Q: The target is a DUF493 domain-containing protein from Ignavibacteriales: MILDENSKRPEIEYPCNWDYKIIGTDVSEMVKVIEEAVGDLTYEITPSNISKKGNYFSLNLTVFVPSEIVRDIIFQKVSASSFVKIVF

The starting binder is an antibody Fv: VH: QVQLVQSGAEVKKPGASVKVSCKASGYTIIEHFMHWVRQAPGQGLEWMGYIRPDNGDTKYAQNFQDRVTMTRDTSISTAYMELSRLRSDDTAVYYCARVDSRKRRSVAFAYWGQGTTVTVSS VL: DIVMSQSPSSLSASVGDRVTITCKSSQSDEYAQLLRATLAWYQQKPGKSPKLLIYWASNLASGVPDRFSGSGSGTDFTLTISSLQPEDFATYYCQQYINTPTFGQGTKLEIK

Where do they meet?

A: The heavy chain lies along the target's strand residues Y43 to P47 and reaches N17, D19, T42 and F64. The light chain covers T46 to N49, F57 and the helix residues V27, S28 and V31. Numbering is sequential along each chain, and residues not marked heavy or light are the target's. All structures and effects on binding are a model's presumably reasonable guesses, not measurements.

Q: What does the first step, heavy E31→D + light Y97→E, do?

A: Heavy E31 rests against T42 and F64, and light Y97 against T46. Predicted affinity is far lower, and the model cannot place the binder reliably. Shortening one side chain or trading a ring for a charge could each be responsible.

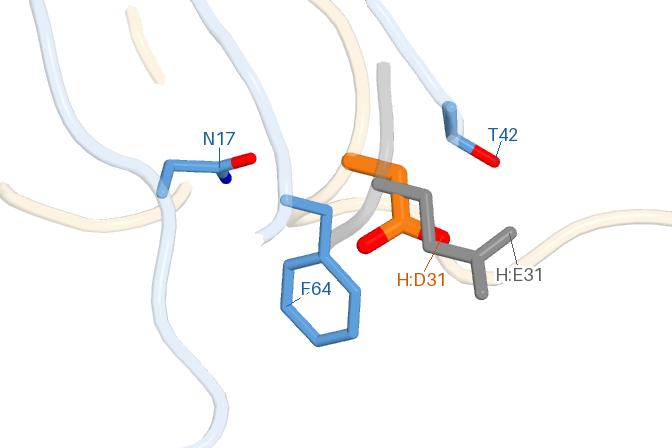
Heavy E31→D near N17, T42 and F64, with the old side chain gray, the new one orange and target residues blue. The close-ups each come from a single predicted structure, whose polar contacts are dashed; the text counts only contacts that most of the models share.

Q: And heavy R52→L?

A: The arginine forms a salt bridge with D19. Predicted affinity is about unchanged, so the start remains the current lead. Leucine leans on N17, and heavy D54 gains a hydrogen bond to that residue's backbone, perhaps offsetting the lost bridge and the hydrogen bonds lost at Y43 and E44.

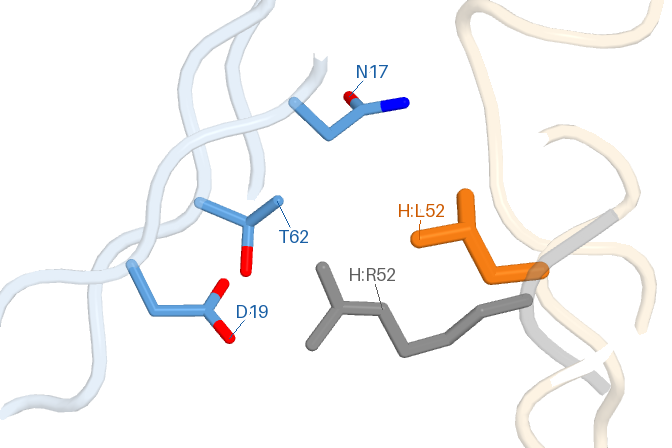
Heavy R52→L near target N17, D19 and T62.

Q: What about heavy R52→F + heavy R102→Q?

A: Heavy R52 pairs with D19, while heavy R102 only grazes Y43. Together the substitutions give much lower predicted affinity and no dependable placement. A rigid ring may fit poorly where leucine is tolerated, but this step cannot separate the two changes.

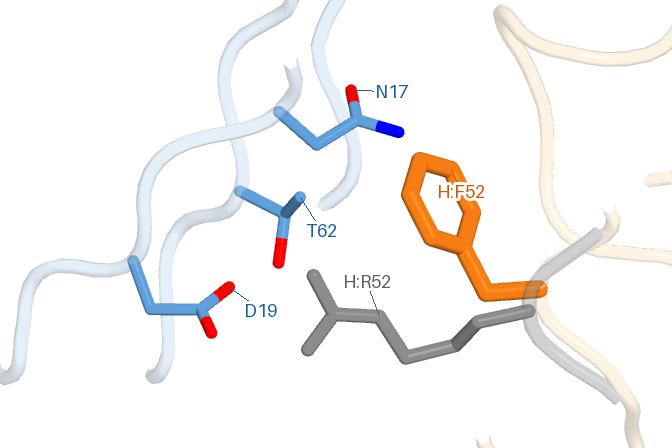
Heavy R52→F, laid onto the earlier design's pose, near target N17, D19 and T62.

Q: How does light W56→H fare?

A: The tryptophan covers S28 and V31 on the helix. Predicted affinity ends up far lower. Histidine keeps no consistent contact with the target, probably because its small, polar ring cannot cover that patch.

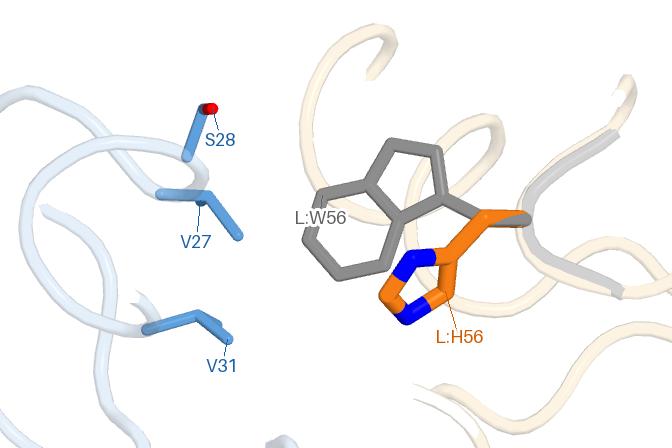
Light W56→H beside target V27, S28 and V31.

Q: What happens with light E30→D?

A: The glutamate just brushes K53, G54 and F57. Predicted affinity is higher, and this becomes the current lead. Aspartate settles against K53, where a shorter acid may suit the lysine's positive charge. Elsewhere, heavy R102 gains hydrogen bonds to the G39 and D40 backbone, which may contribute, while heavy S101 loses one to Y43.

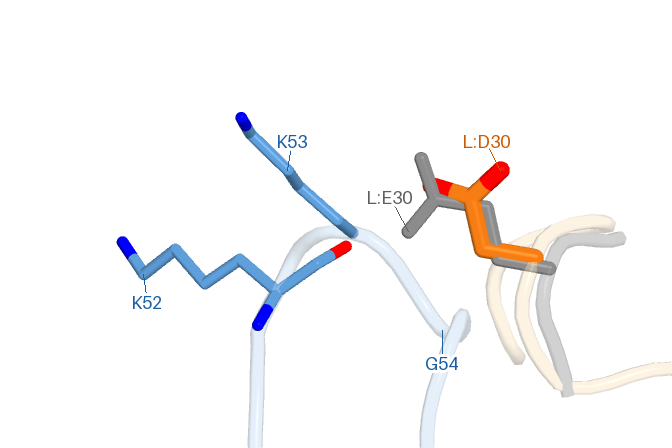
Light E30→D beside target K52, K53 and G54.

Q: And heavy R52→Y?

A: This replaces the arginine paired with D19. The result is a far lower predicted affinity, with no clear binding position. Since leucine also gives up the salt bridge, yet at little cost, the bulky ring is the likelier problem.

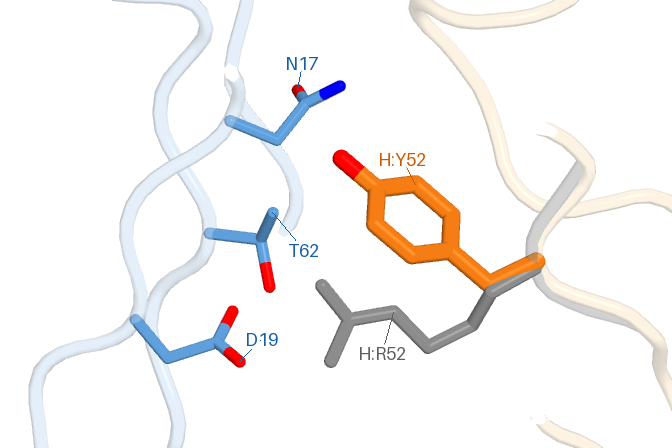
Heavy R52→Y near target N17, D19 and T62.

Q: What does heavy H32→Y do?

A: The histidine sits against T42 and E44. Predicted affinity is much lower. Tyrosine keeps only T42, and light Y97 comes away from T46, suggesting that the larger ring disturbs the fit along this strand.

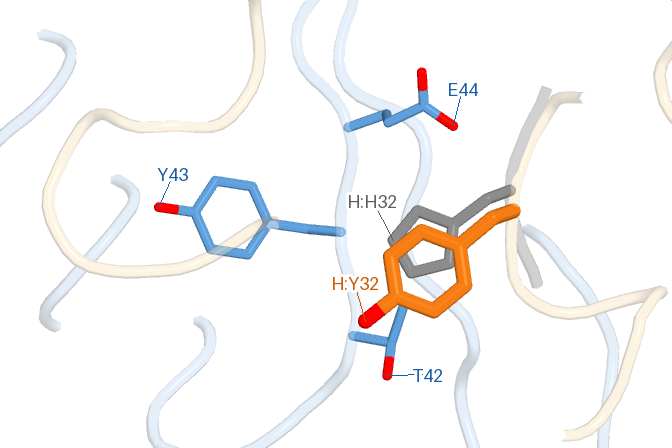
Heavy H32→Y beside target T42, Y43 and E44.

Q: What about heavy R52→Y + light Y31→S?

A: Heavy R52 pairs with D19, and light Y31 touches N49 and F57. Predicted affinity is far lower, without a reliable placement. Heavy R52→Y does that alone, so this says little about the serine.

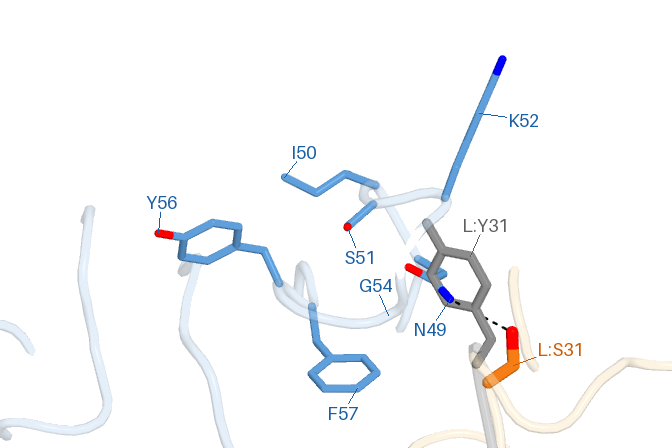
Light Y31→S near target N49, I50, G54 and F57.

Q: How about light W56→F?

A: In the current lead, the tryptophan touches V27, S28 and V31. Predicted affinity comes out lower. Phenylalanine holds S28 and V31 but misses V27, and heavy R102 releases G39 and D40. A hydrophobic ring seems to serve better than histidine, though less well than the broad indole.

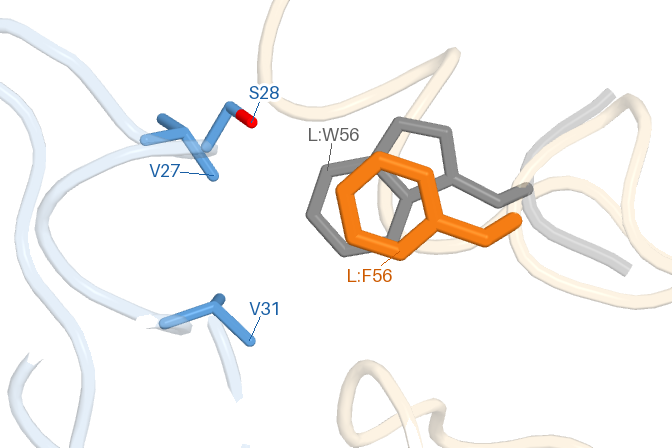
Light W56→F beside target V27, S28 and V31.

Q: And light Q33→V?

A: The glutamine hydrogen-bonds to the V27 backbone and lies against V27 and F57. With valine, predicted affinity is far lower and the placement uncertain. A short, branched, nonpolar side chain cannot supply that bond, which plausibly anchors this light-chain loop.

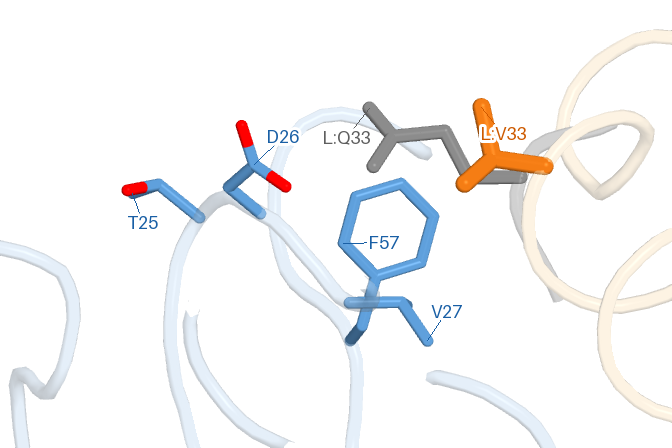
Light Q33→V near target T25, D26, V27 and F57.

Q: What comes of heavy R102→S?

A: The arginine lies against D40 and hydrogen-bonds to the backbone of G39, D40 and L41. Predicted affinity is lower. Serine merely skims Y43, apparently too short to reach the target loop's carbonyls, which suit arginine's positive tip.

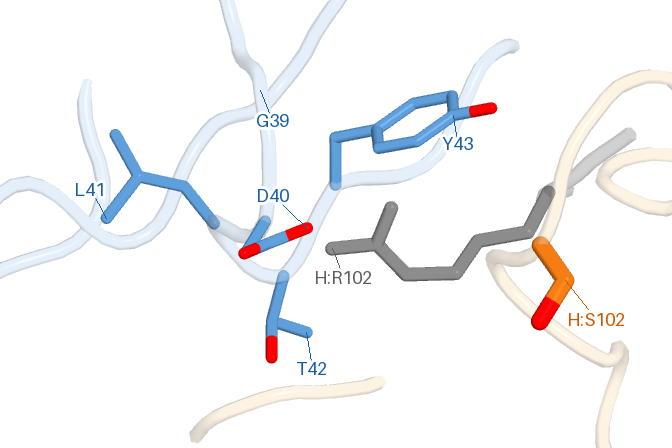
Heavy R102→S beside target G39 to Y43.

Q: What does heavy V107→T do?

A: The valine rests on P47. Predicted affinity is higher, making this the current lead. Threonine keeps that contact, and heavy S101 regains its backbone hydrogen bond to Y43. A similar shape with more polarity may suit the strand, but the contacts do not clearly explain the gain.

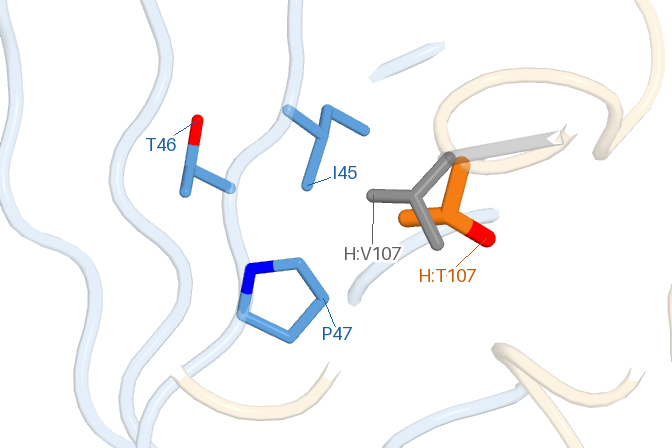
Heavy V107→T beside target I45, T46 and P47.

Q: And light Y31→S alone?

A: The tyrosine now touches N49, G54 and F57 and hydrogen-bonds to the S51 and G54 backbone. Predicted affinity holds about level, and the current lead stays. Serine scarcely reaches I50, but light L34 gains contact with P47, possibly compensating. A residue with many contacts can still be dispensable.

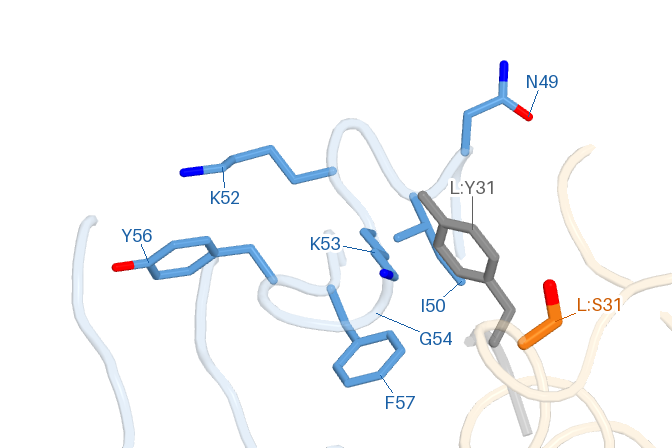
Light Y31→S near target N49, I50, G54 and F57.

Q: How does heavy E31→Y + heavy R52→V fare?

A: The glutamate touches T42 and F64, and the arginine pairs with D19. Much lower predicted affinity follows. Tyrosine keeps the glutamate's contacts, while valine hardly reaches N17. Valine may lose the bridge without gaining leucine's packing, though the tyrosine could also be at fault.

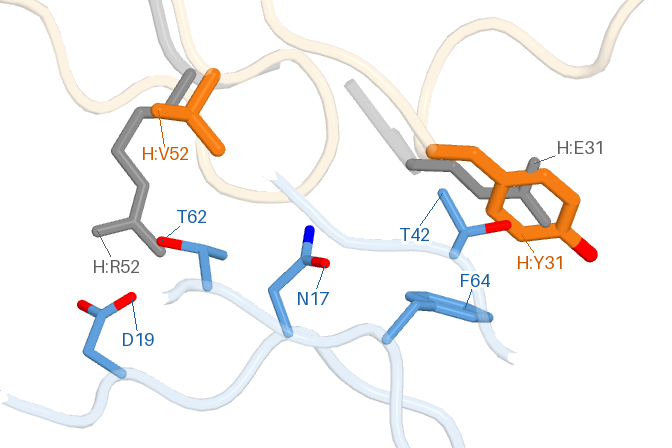
Heavy E31→Y + heavy R52→V near target N17, D19, T42 and F64.

Q: What about light L34→W?

A: The leucine nestles against V27 and F57. Predicted affinity is lower. Tryptophan adds P47, L59 and a hydrogen bond to the S58 backbone, but light I98 and light N99 lose their packing with S48. The extra bulk may displace that neighbouring binder loop.

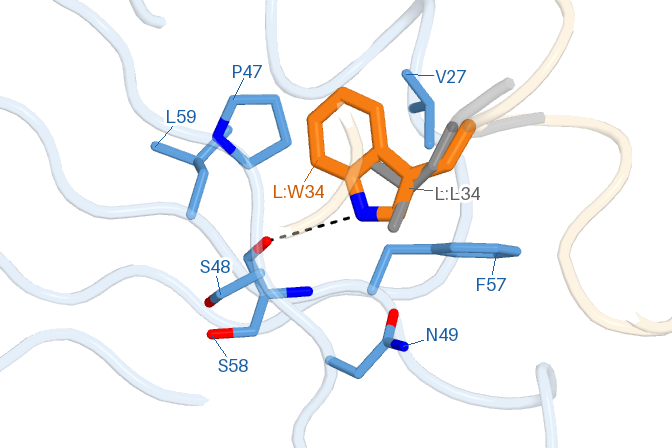
Light L34→W among target V27, P47, F57, S58 and L59.

Q: And heavy H32→Y on the current lead?

A: Here the histidine touches T42 and E44 and hydrogen-bonds to E44. Predicted affinity is again far lower. Tyrosine touches both residues but lacks the bond, so histidine's compact size and polar geometry probably both matter.

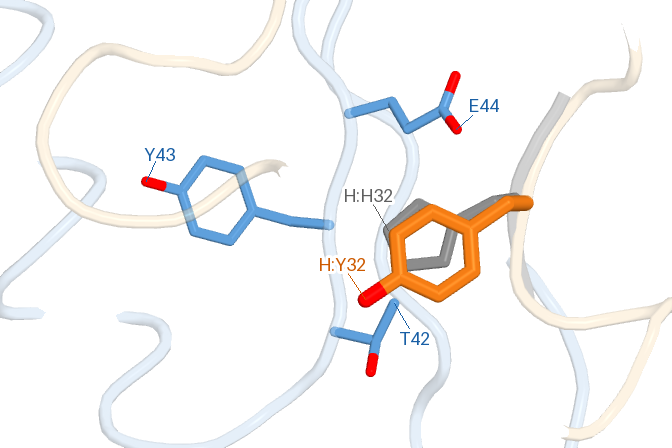
Heavy H32→Y beside target T42, Y43 and E44.

Q: What does heavy E31→K + light T38→S do?

A: Heavy E31 lies against T42 and F64, and light T38 against P47. The pair gives higher predicted affinity and becomes the current lead. Lysine keeps the same contacts, serine eases off P47, and heavy S106 gains a hydrogen bond to the I45 backbone. Positive charge may suit this acidic region, or the smaller serine may let the heavy chain settle closer; neither substitution is tested alone.

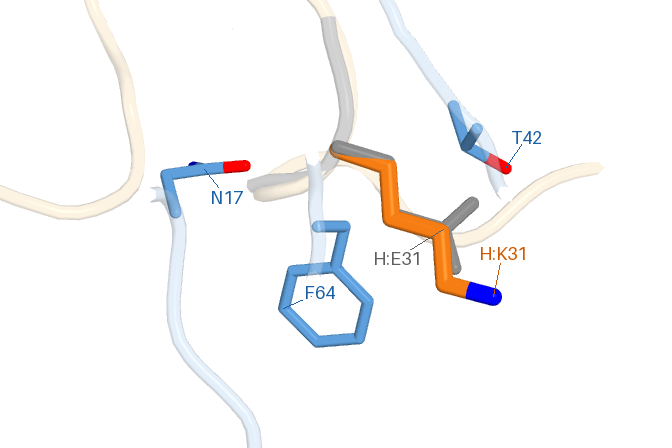
Heavy E31→K near target N17, T42 and F64.

Q: And heavy I30→M + light Q33→N?

A: Heavy I30 touches F64 and bonds to N17 through its backbone, while light Q33 bonds to the V27 backbone and touches V27 and F57. Predicted affinity is far lower. Methionine keeps the backbone bond but loses F64, and asparagine retains only F57. Its shorter reach fits the earlier valine result, but either loss could matter.

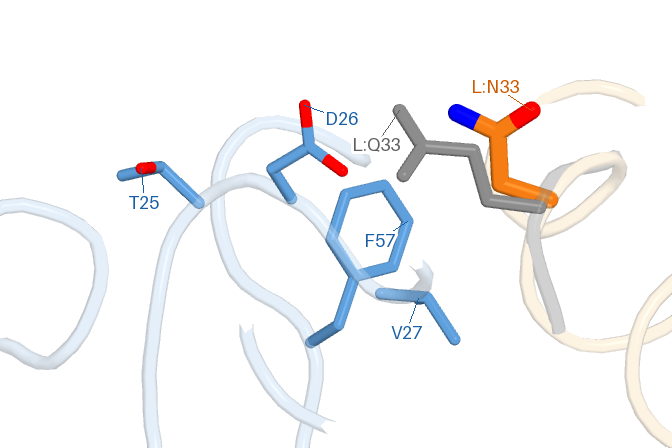
Light Q33→N near target T25, D26, V27 and F57.

Q: Which design ranks highest overall?

A: The one carrying heavy E31→K + heavy V107→T + light E30→D + light T38→S, with far higher predicted affinity than the start and a confidently modelled interface: VH: QVQLVQSGAEVKKPGASVKVSCKASGYTIIKHFMHWVRQAPGQGLEWMGYIRPDNGDTKYAQNFQDRVTMTRDTSISTAYMELSRLRSDDTAVYYCARVDSRKRRSTAFAYWGQGTTVTVSS VL: DIVMSQSPSSLSASVGDRVTITCKSSQSDDYAQLLRASLAWYQQKPGKSPKLLIYWASNLASGVPDRFSGSGSGTDFTLTISSLQPEDFATYYCQQYINTPTFGQGTKLEIK

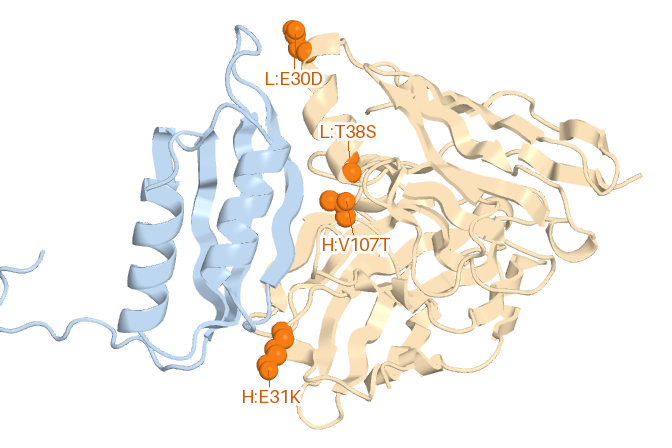
The whole final complex, with the target pale blue, the binder pale orange and side chains that differ from the start as orange spheres.

Q: What does this target want from a binder?

A: Along the strand and adjoining loop, the predictions favor a compact histidine at heavy 32 against E44, threonine at heavy 107 on P47, and a long arginine at heavy 102 reaching the G39 to L41 backbone. At the helix, they favor tryptophan at light 56, glutamine at light 33 for the V27 backbone, and leucine over tryptophan at light 34. Aspartate suits light 30, while lysine at heavy 31 and serine at light 38 are supported only as a pair. Light 31 tolerates serine, and heavy 52 tolerates leucine.

The predictions disfavor aromatic rings at heavy 52, tyrosine at heavy 32, and smaller side chains at light 33, light 56 and heavy 102.